Designing an antibody Fv against serine peptidase inhibitor, Kazal type 4

The target was serine peptidase inhibitor, Kazal type 4, from Actinopterygii: MSTGVLLFGLLLLLTSGAEGSYGSTRTPVCAELAEILACPMNLAPVCGSDGNTYANECLLCVERLRTKSEILITRDGGC

The starting Fv, numbered sequentially along each chain, was: VH: QVQLQQSDAELVKPGASVKISCKASGYTFTSSTMHWAKQKPEQGLEWIGYIDPANGETKYNEKFKGKATLTADKSSSTAYMQLNSLTSEDSAVYFCKRLRKDHWGQGTTLTVSS VL: DIQMTQSPASLSVSVGETVTITCRASENVGHVLAWYQQKQGKSPQLLVYAADVLKDGVPSRFSGSGSGTQYSLKINSLQSEDFGSYYCQHSLDYPFTFGGGTRLEIK

Folding the sequences together gives this model.
Amino acid sequence: MSTGVLLFGLLLLLTSGAEGSYGSTRTPVCAELAEILACPMNLAPVCGSDGNTYANECLLCVERLRTKSEILITRDGGC
Amino acid sequence: QVQLQQSDAELVKPGASVKISCKASGYTFTSSTMHWAKQKPEQGLEWIGYIDPANGETKYNEKFKGKATLTADKSSSTAYMQLNSLTSEDSAVYFCKRLRKDHWGQGTTLTVSS
Amino acid sequence: DIQMTQSPASLSVSVGETVTITCRASENVGHVLAWYQQKQGKSPQLLVYAADVLKDGVPSRFSGSGSGTQYSLKINSLQSEDFGSYYCQHSLDYPFTFGGGTRLEIK
Repeated sequence: MSTGVLLFGLLLLLTSGAEGSYGSTRTPVCAELAEILACPMNLAPVCGSDGNTYANECLLCVERLRTKSEILITRDGGC
Repeated sequence: QVQLQQSDAELVKPGASVKISCKASGYTFTSSTMHWAKQKPEQGLEWIGYIDPANGETKYNEKFKGKATLTADKSSSTAYMQLNSLTSEDSAVYFCKRLRKDHWGQGTTLTVSS
Repeated sequence: DIQMTQSPASLSVSVGETVTITCRASENVGHVLAWYQQKQGKSPQLLVYAADVLKDGVPSRFSGSGSGTQYSLKINSLQSEDFGSYYCQHSLDYPFTFGGGTRLEIK
């Protein structure tokens, strides 16, 4: 799935679609965290598909790595 | 094959400055921040700071502000750390390390003696 | 700053023994914790990252565990090549800090 797809410009959905919405599930961007994780604190909470609130996307990526689970982001902001 | 090659050991007098280099090869130099650490035999490892070679952004451990200056040269894929106003407390082994992967330089021993 | 308190400072043990090294953080580090091995005269080498993820190529006799403020590295059935120094490090927030180290020596 394409991360960074213009989330607001799907073919045919421009006739009735919405842009700017974060009500849909998205895959976190974890590529730069392959081995040595650095999650400099910045408060930008996300809600994980596991029902947990993460202080930022990086911390959600740490949990994905640890558990080998497919935690997705269900919304920006806490659950 | 990724390599971080540091400059040779230095023997210097108090009050001098030194510039330690870390030449990267085997990866895109600007794709990862470069970190520096200090190790004294009895005091373990200390994180000094980083430089992002893509844009020159730096971050320093407050303990090393004014002591260390981090720079990077994209054209030579080389990061540098300058240490100023040297004292015997600066005698240590200094490592560079790439953030994203477990790649360390071999270390540069600095000896500050009168 | 988050302080990392590592214990013990040194151990004298025999090949085949099992050891546990602990690291206590002054604040929750959110599993953003690594373990390094360092041989004398060499740079540190990563063993475990994200608290409990073993780096590829590291023998399975090494394992990490813990959460919040308490973390451990366990080495089962020590081998002669395991002697050296071990450090924990958090990288949750700047400045990154290391534990004081554990020197693992042959009895």

All structures and outcomes here were computational predictions, and none was tested by experiment.

1. With heavy-chain L99M + light-chain V32Y, predicted binding deteriorated versus the starting design, which remained the template, meaning the best design so far. Heavy-chain Leu99 in CDR-H3 had rested on target Ala38, and light-chain Val32 in CDR-L1 on target Ala38 and Cys39. The mutant could not be placed reliably, so its contacts were unknown. Tyrosine may have been too bulky for a site so close to the target loop, although the flexible methionine could also have been responsible.

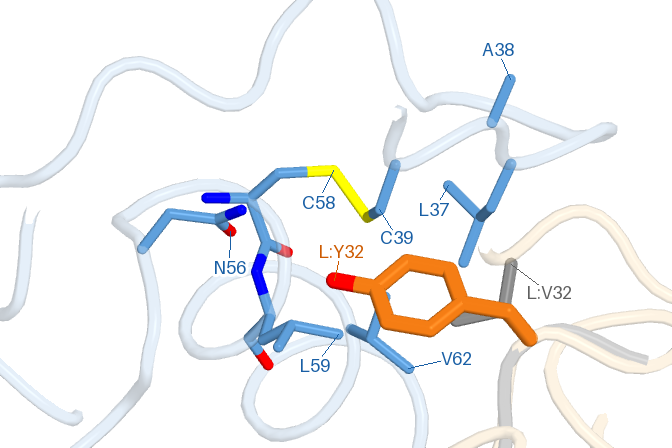
Light-chain V32Y is overlaid on the template's pose near target Leu37, Ala38, Cys39 and Val62, with the old side chain gray, the new one orange and target residues blue. In every panel, a dashed line is a polar contact in that particular model; the text counts only contacts that most of the models share.

2. The expected affinity of heavy-chain D102G + light-chain S91N showed no real departure from the template, and neither swap was kept. In CDR-H3, Asp102 had only grazed target Glu35, and glycine only grazed target Leu37. In CDR-L3, Asn91 retained serine's packing on target Ala38 and its backbone hydrogen bond with target Cys39, but traded a hydrogen bond to the target Leu37 backbone for packing on that residue. Light-chain Ala50 also lost its backbone hydrogen bond to target Arg66. The new packing may have offset these losses.

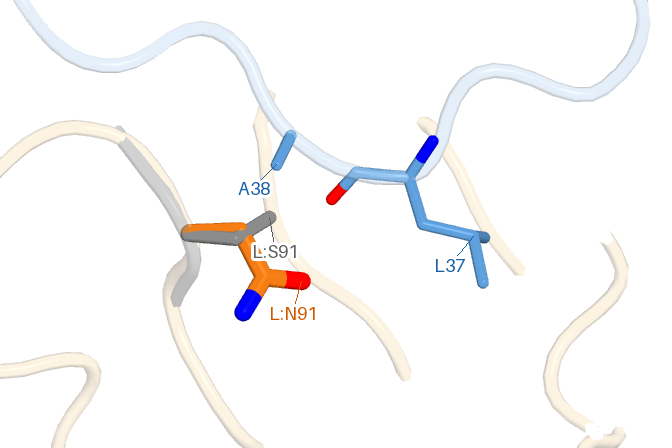
Light-chain S91N is shown beside target Leu37 and Ala38, with the template overlaid on the mutant's pose.

3. Heavy-chain L99N + light-chain L92K appeared to impair modelled binding, and the template stood. The heavy-chain leucine had packed against target Ala38, and the light-chain leucine, in CDR-L3, against target Met41. No dependable complex emerged. Both swaps put polar groups opposite nonpolar partners, where shedding water would probably have brought little in return.

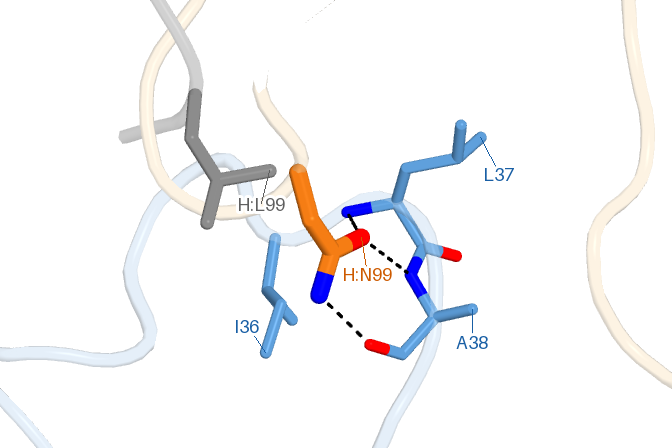
Heavy-chain L99N is shown with target Ile36, Leu37 and Ala38.

4. As for light-chain Y49T + V53I, this mutant was predicted to bind more loosely and was set aside. Framework Tyr49 had lain against target Glu35 and Leu65, and Val53 in CDR-L2 against target Arg66. The mutant's position was uncertain. Threonine was plausibly too short to span two target helices as the ring had done, but its effect could not be separated from that of isoleucine.

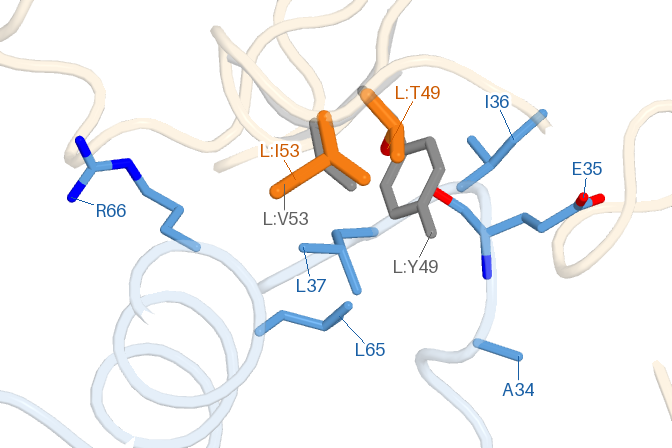
Light-chain Y49T + V53I is overlaid on the template's pose near target Glu35, Leu37, Leu65 and Arg66.

5. After light-chain L92M + Y94M, the Fv was expected to bind more weakly, so the template was unchanged. These CDR-L3 positions had covered neighbouring target residues, Leu92 meeting Met41 and Tyr94 meeting Pro40. The prediction did not settle on a binding geometry. Methionine preserved nonpolar character, which suggested that side-chain shape or rigidity also mattered at one or both sites.

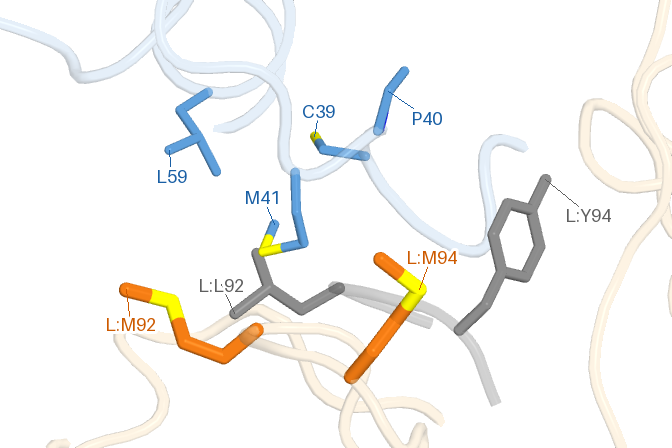
Light-chain L92M + Y94M is shown with target Cys39, Pro40, Met41 and Leu59.

6. For light-chain Y49F + Y94L, the predicted outcome was a loss of affinity, and the pair was dropped. One swap removed the hydroxyl from the ring touching target Glu35 and Leu65, and the other replaced the ring touching target Pro40. Aromatic rings often stack well on proline, but without a trustworthy structure the loss could not be assigned to either swap.

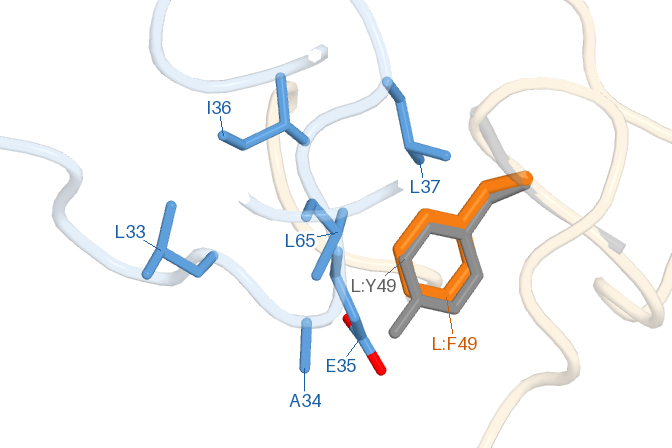
Light-chain Y49F is shown near target Ala34, Glu35, Leu37 and Leu65.

7. With light-chain A50T + D93G, predicted binding improved greatly, and this mutant became the template. In CDR-L2, Thr50 gave up alanine's backbone hydrogen bond to target Arg66 but still packed there and also reached target Val62. In CDR-L3, Asp93 had leaned on target Met41, whereas Gly93 formed a backbone-to-backbone hydrogen bond with target Cys39. Light-chain Leu92 gained contact with that cysteine, while light-chain Tyr94 left target Pro40. Glycine probably let the two backbones approach while removing a charge from a nonpolar patch, though threonine's added packing may have shared the credit.

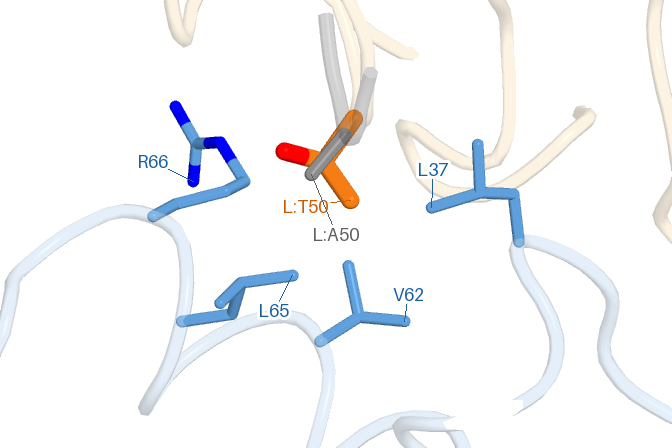
Light-chain A50T is shown with target Leu37, Val62, Leu65 and Arg66.

8. The computed affinity of light-chain T50Y + D52E declined steeply from the template, which was retained. Thr50 had fitted against target Val62 and Arg66, and Asp52, also in CDR-L2, had formed a salt bridge with that arginine. No reliable arrangement was found for the mutant. Tyrosine may have crowded the target helix, and glutamate, despite keeping the charge, may have been too long for the bridge.

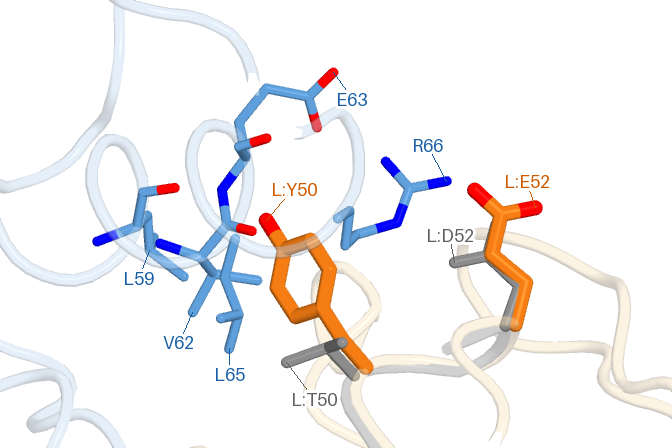
Light-chain T50Y + D52E is overlaid on the template's pose near target Val62, Glu63, Leu65 and Arg66.

9. Light-chain V32R + G93F appeared to impair modelled binding severely and was not carried forward. Val32 had sat against target Ala38 and Cys39, and Gly93 had bonded to the backbone of that cysteine. The new contacts could not be established. Two large side chains, one of them charged, plausibly prevented a close approach to the target loop.

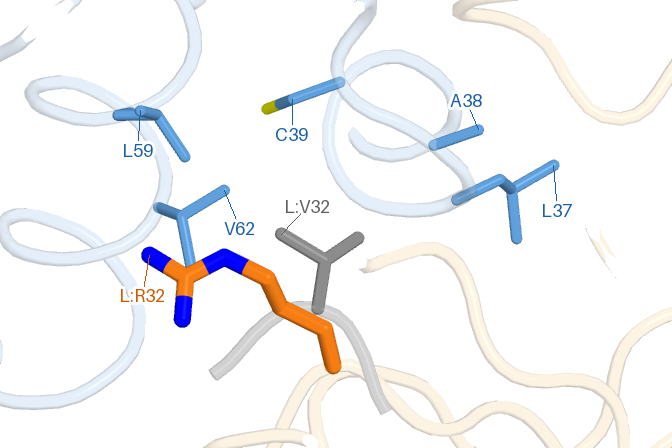
Light-chain V32R is shown with target Leu37, Ala38, Cys39, Leu59 and Val62.

10. In the case of light-chain G30H + S91T, the Fv was predicted to bind more tightly, and both swaps entered the template. In CDR-L1, Gly30 had only brushed target Leu59 and Val62, whereas histidine packed against Leu59. Thr91 kept all of serine's interactions with the target: the hydrogen bond to the Leu37 backbone, the packing on Ala38 and the backbone pairing with Cys39. Histidine supplied the visible new contact, but threonine's branching might also have steadied CDR-L3.

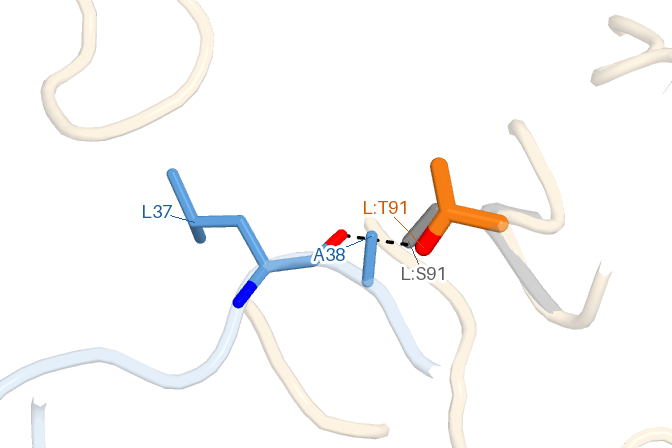
Light-chain S91T is shown with target Leu37 and Ala38.

11. After light-chain T91H + F96M, the Fv was expected to bind far more loosely, and the template stayed. His91 preserved threonine's interactions and added packing on target Ile36 and Leu37, but Met96 in CDR-L3 lost phenylalanine's hold on target Ala38. Other light-chain contacts shifted: Val32 gained target Val62, Leu46 gained target Ile36, and Thr50 moved from target Ile36 to Leu37. Light-chain Tyr49 lost both its packing on target Leu37 and a hydrogen bond to the target Ala34 backbone. The missing ring, or rearrangement around the larger histidine, seemed to outweigh the added contacts.

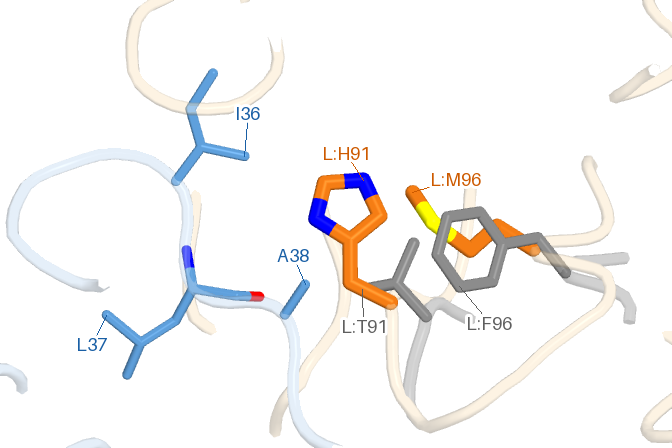
Light-chain T91H + F96M is shown with target Ile36, Leu37 and Ala38.

12. For heavy-chain D102N + light-chain F96W, the predicted outcome was a large gain of affinity, making this the new template. Heavy-chain residue 102 had no steady target contact before or after, and light-chain Trp96 covered target Ala38 as phenylalanine had. The gains lay elsewhere in the heavy chain, where Arg100 added a salt bridge to target Glu35, Lys101 formed a backbone-to-backbone hydrogen bond with that glutamate, and Leu99 moved from target Ala38 to Ile36. Light-chain Tyr49 lost its hydrogen bond to target Ala34 and its packing on target Glu35. The larger ring, the removal of a negative charge near an acidic helix, or both may have repositioned CDR-H3.

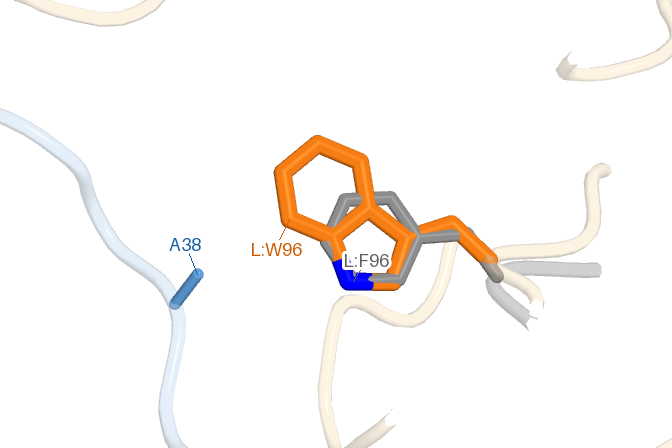
Light-chain F96W is shown with target Ala38.

13. With light-chain T91V + G93L, predicted binding deteriorated sharply, and the template was kept. Valine, shaped like threonine but lacking its hydroxyl, still touched target Ala38 but lost the hydrogen bonds to target Leu37 and Cys39. Leu93 exchanged glycine's backbone bond with target Cys39 for packing on target Met41. Nonpolar contact was apparently a poor substitute for this network of bonds to the target backbone.

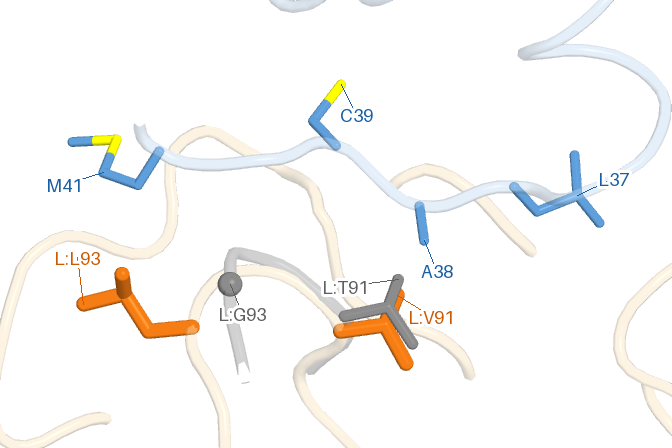
Light-chain T91V + G93L is shown with target Leu37, Ala38, Cys39 and Met41.

14. The computed affinity of heavy-chain R100Y + light-chain L92F declined from the template, and neither swap was adopted. Heavy-chain Tyr100 lay against target Glu32 and Glu35 but could not replace arginine's salt bridges to them. Light-chain Phe92 kept leucine's contacts with target Cys39 and Met41 and added target Pro40 and Leu59, while light-chain Ile2 reached target Met41. The lost charge pairing probably cost more than any benefit from the wider packing.

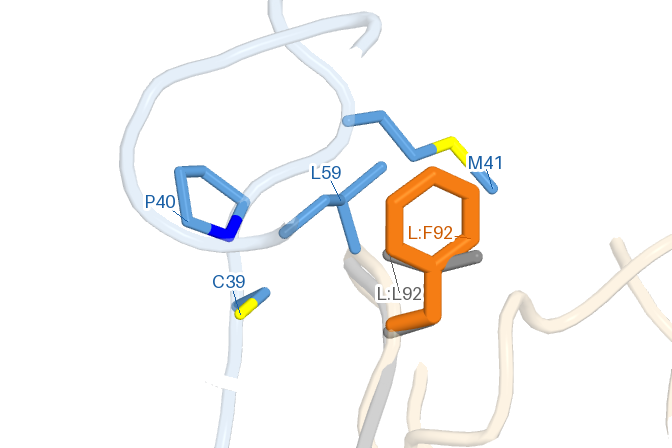
Light-chain L92F is shown with target Cys39, Pro40, Met41 and Leu59.

15. Light-chain Y49I + L92K appeared to weaken modelled binding greatly, leaving the template in place. Ile49 kept tyrosine's contact with target Leu37 but touched target Ala34 instead of Leu65. Lys92 scarcely met target Cys39, Pro40 and Met41, the patch where leucine had packed. Light-chain Thr50 picked up target Leu65, and light-chain Val32 lost target Ala38. As in mutant 3, lysine seemed ill suited to this nonpolar patch, though again it was not tested alone.

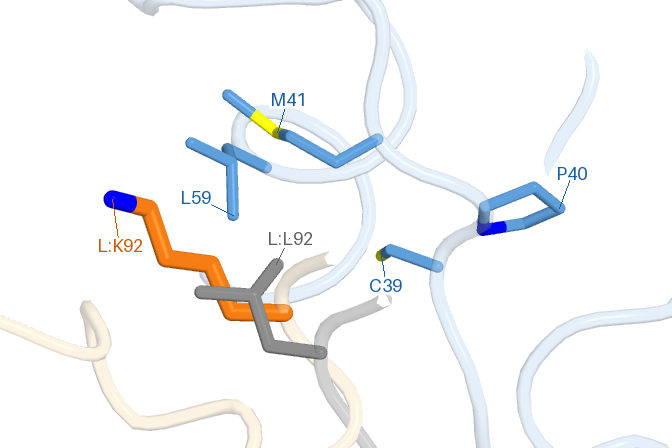
Light-chain L92K is shown with target Cys39, Pro40, Met41 and Leu59.

16. As for heavy-chain R100S + light-chain L92I, the mutant was predicted to bind much more loosely and was discarded. Heavy-chain Ser100 made no lasting contact, so the salt bridges to target Glu32 and Glu35 vanished, as did the backbone bond from heavy-chain Lys101 to target Glu35. Light-chain Ile92 retained target Met41 but exchanged target Cys39 for Leu59. The drop exceeded that of mutant 14, perhaps because serine gave up packing as well as charge, although the accompanying swaps also differed.

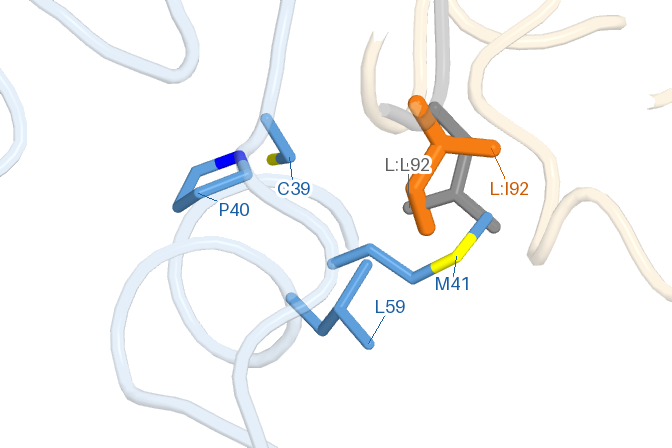
Light-chain L92I is shown with target Cys39, Pro40, Met41 and Leu59.

The best design overall was mutant 12, which carried heavy-chain D102N and light-chain G30H + A50T + S91T + D93G + F96W. Its interface was modelled with confidence, and its predicted binding was far better than that of the starting Fv.

Its sequence was: VH: QVQLQQSDAELVKPGASVKISCKASGYTFTSSTMHWAKQKPEQGLEWIGYIDPANGETKYNEKFKGKATLTADKSSSTAYMQLNSLTSEDSAVYFCKRLRKNHWGQGTTLTVSS VL: DIQMTQSPASLSVSVGETVTITCRASENVHHVLAWYQQKQGKSPQLLVYTADVLKDGVPSRFSGSGSGTQYSLKINSLQSEDFGSYYCQHTLGYPWTFGGGTRLEIK

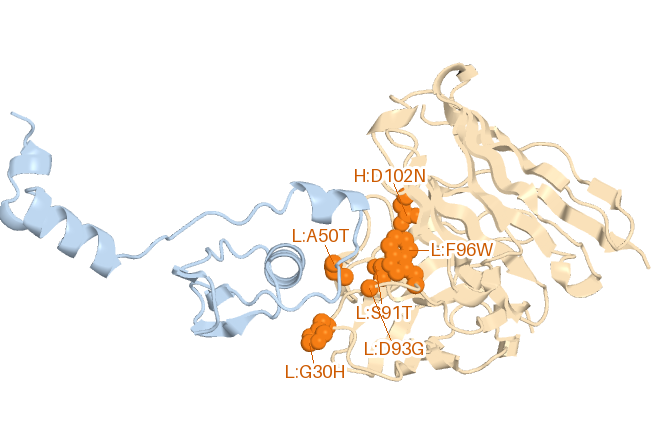
The whole final complex is shown with the target pale blue, the Fv pale orange and the side chains that differ from the start as orange spheres.

The predictions favored a binder that lay close along the target loop from Leu37 to Met41. In the light chain, this meant a small hydroxyl-bearing residue at 91 and glycine at 93 for hydrogen bonds to the target backbone, valine at 32 and leucine at 92 for nonpolar packing, and a large aromatic ring at 96 over target Ala38. Along the target helix from Leu59 to Arg66, they favored light-chain His30, Tyr49, a compact Thr50 and Val53 for packing, with light-chain His31 and Asp52 as polar partners for the arginine. In the heavy chain, they favored leucine at 99 against target Ile36, a positively charged arginine at 100 facing target Glu32 and Glu35, the backbone of Lys101 bonded to target Glu35, and possibly a neutral residue at 102.

The predictions disfavored mutants with bulky side chains at light-chain 32, 50 or 93, lysine at light-chain 92, no ring at light-chain 49 or 96, or no arginine at heavy-chain 100. Because the swaps always came in pairs, each preference for a single position remained an inference.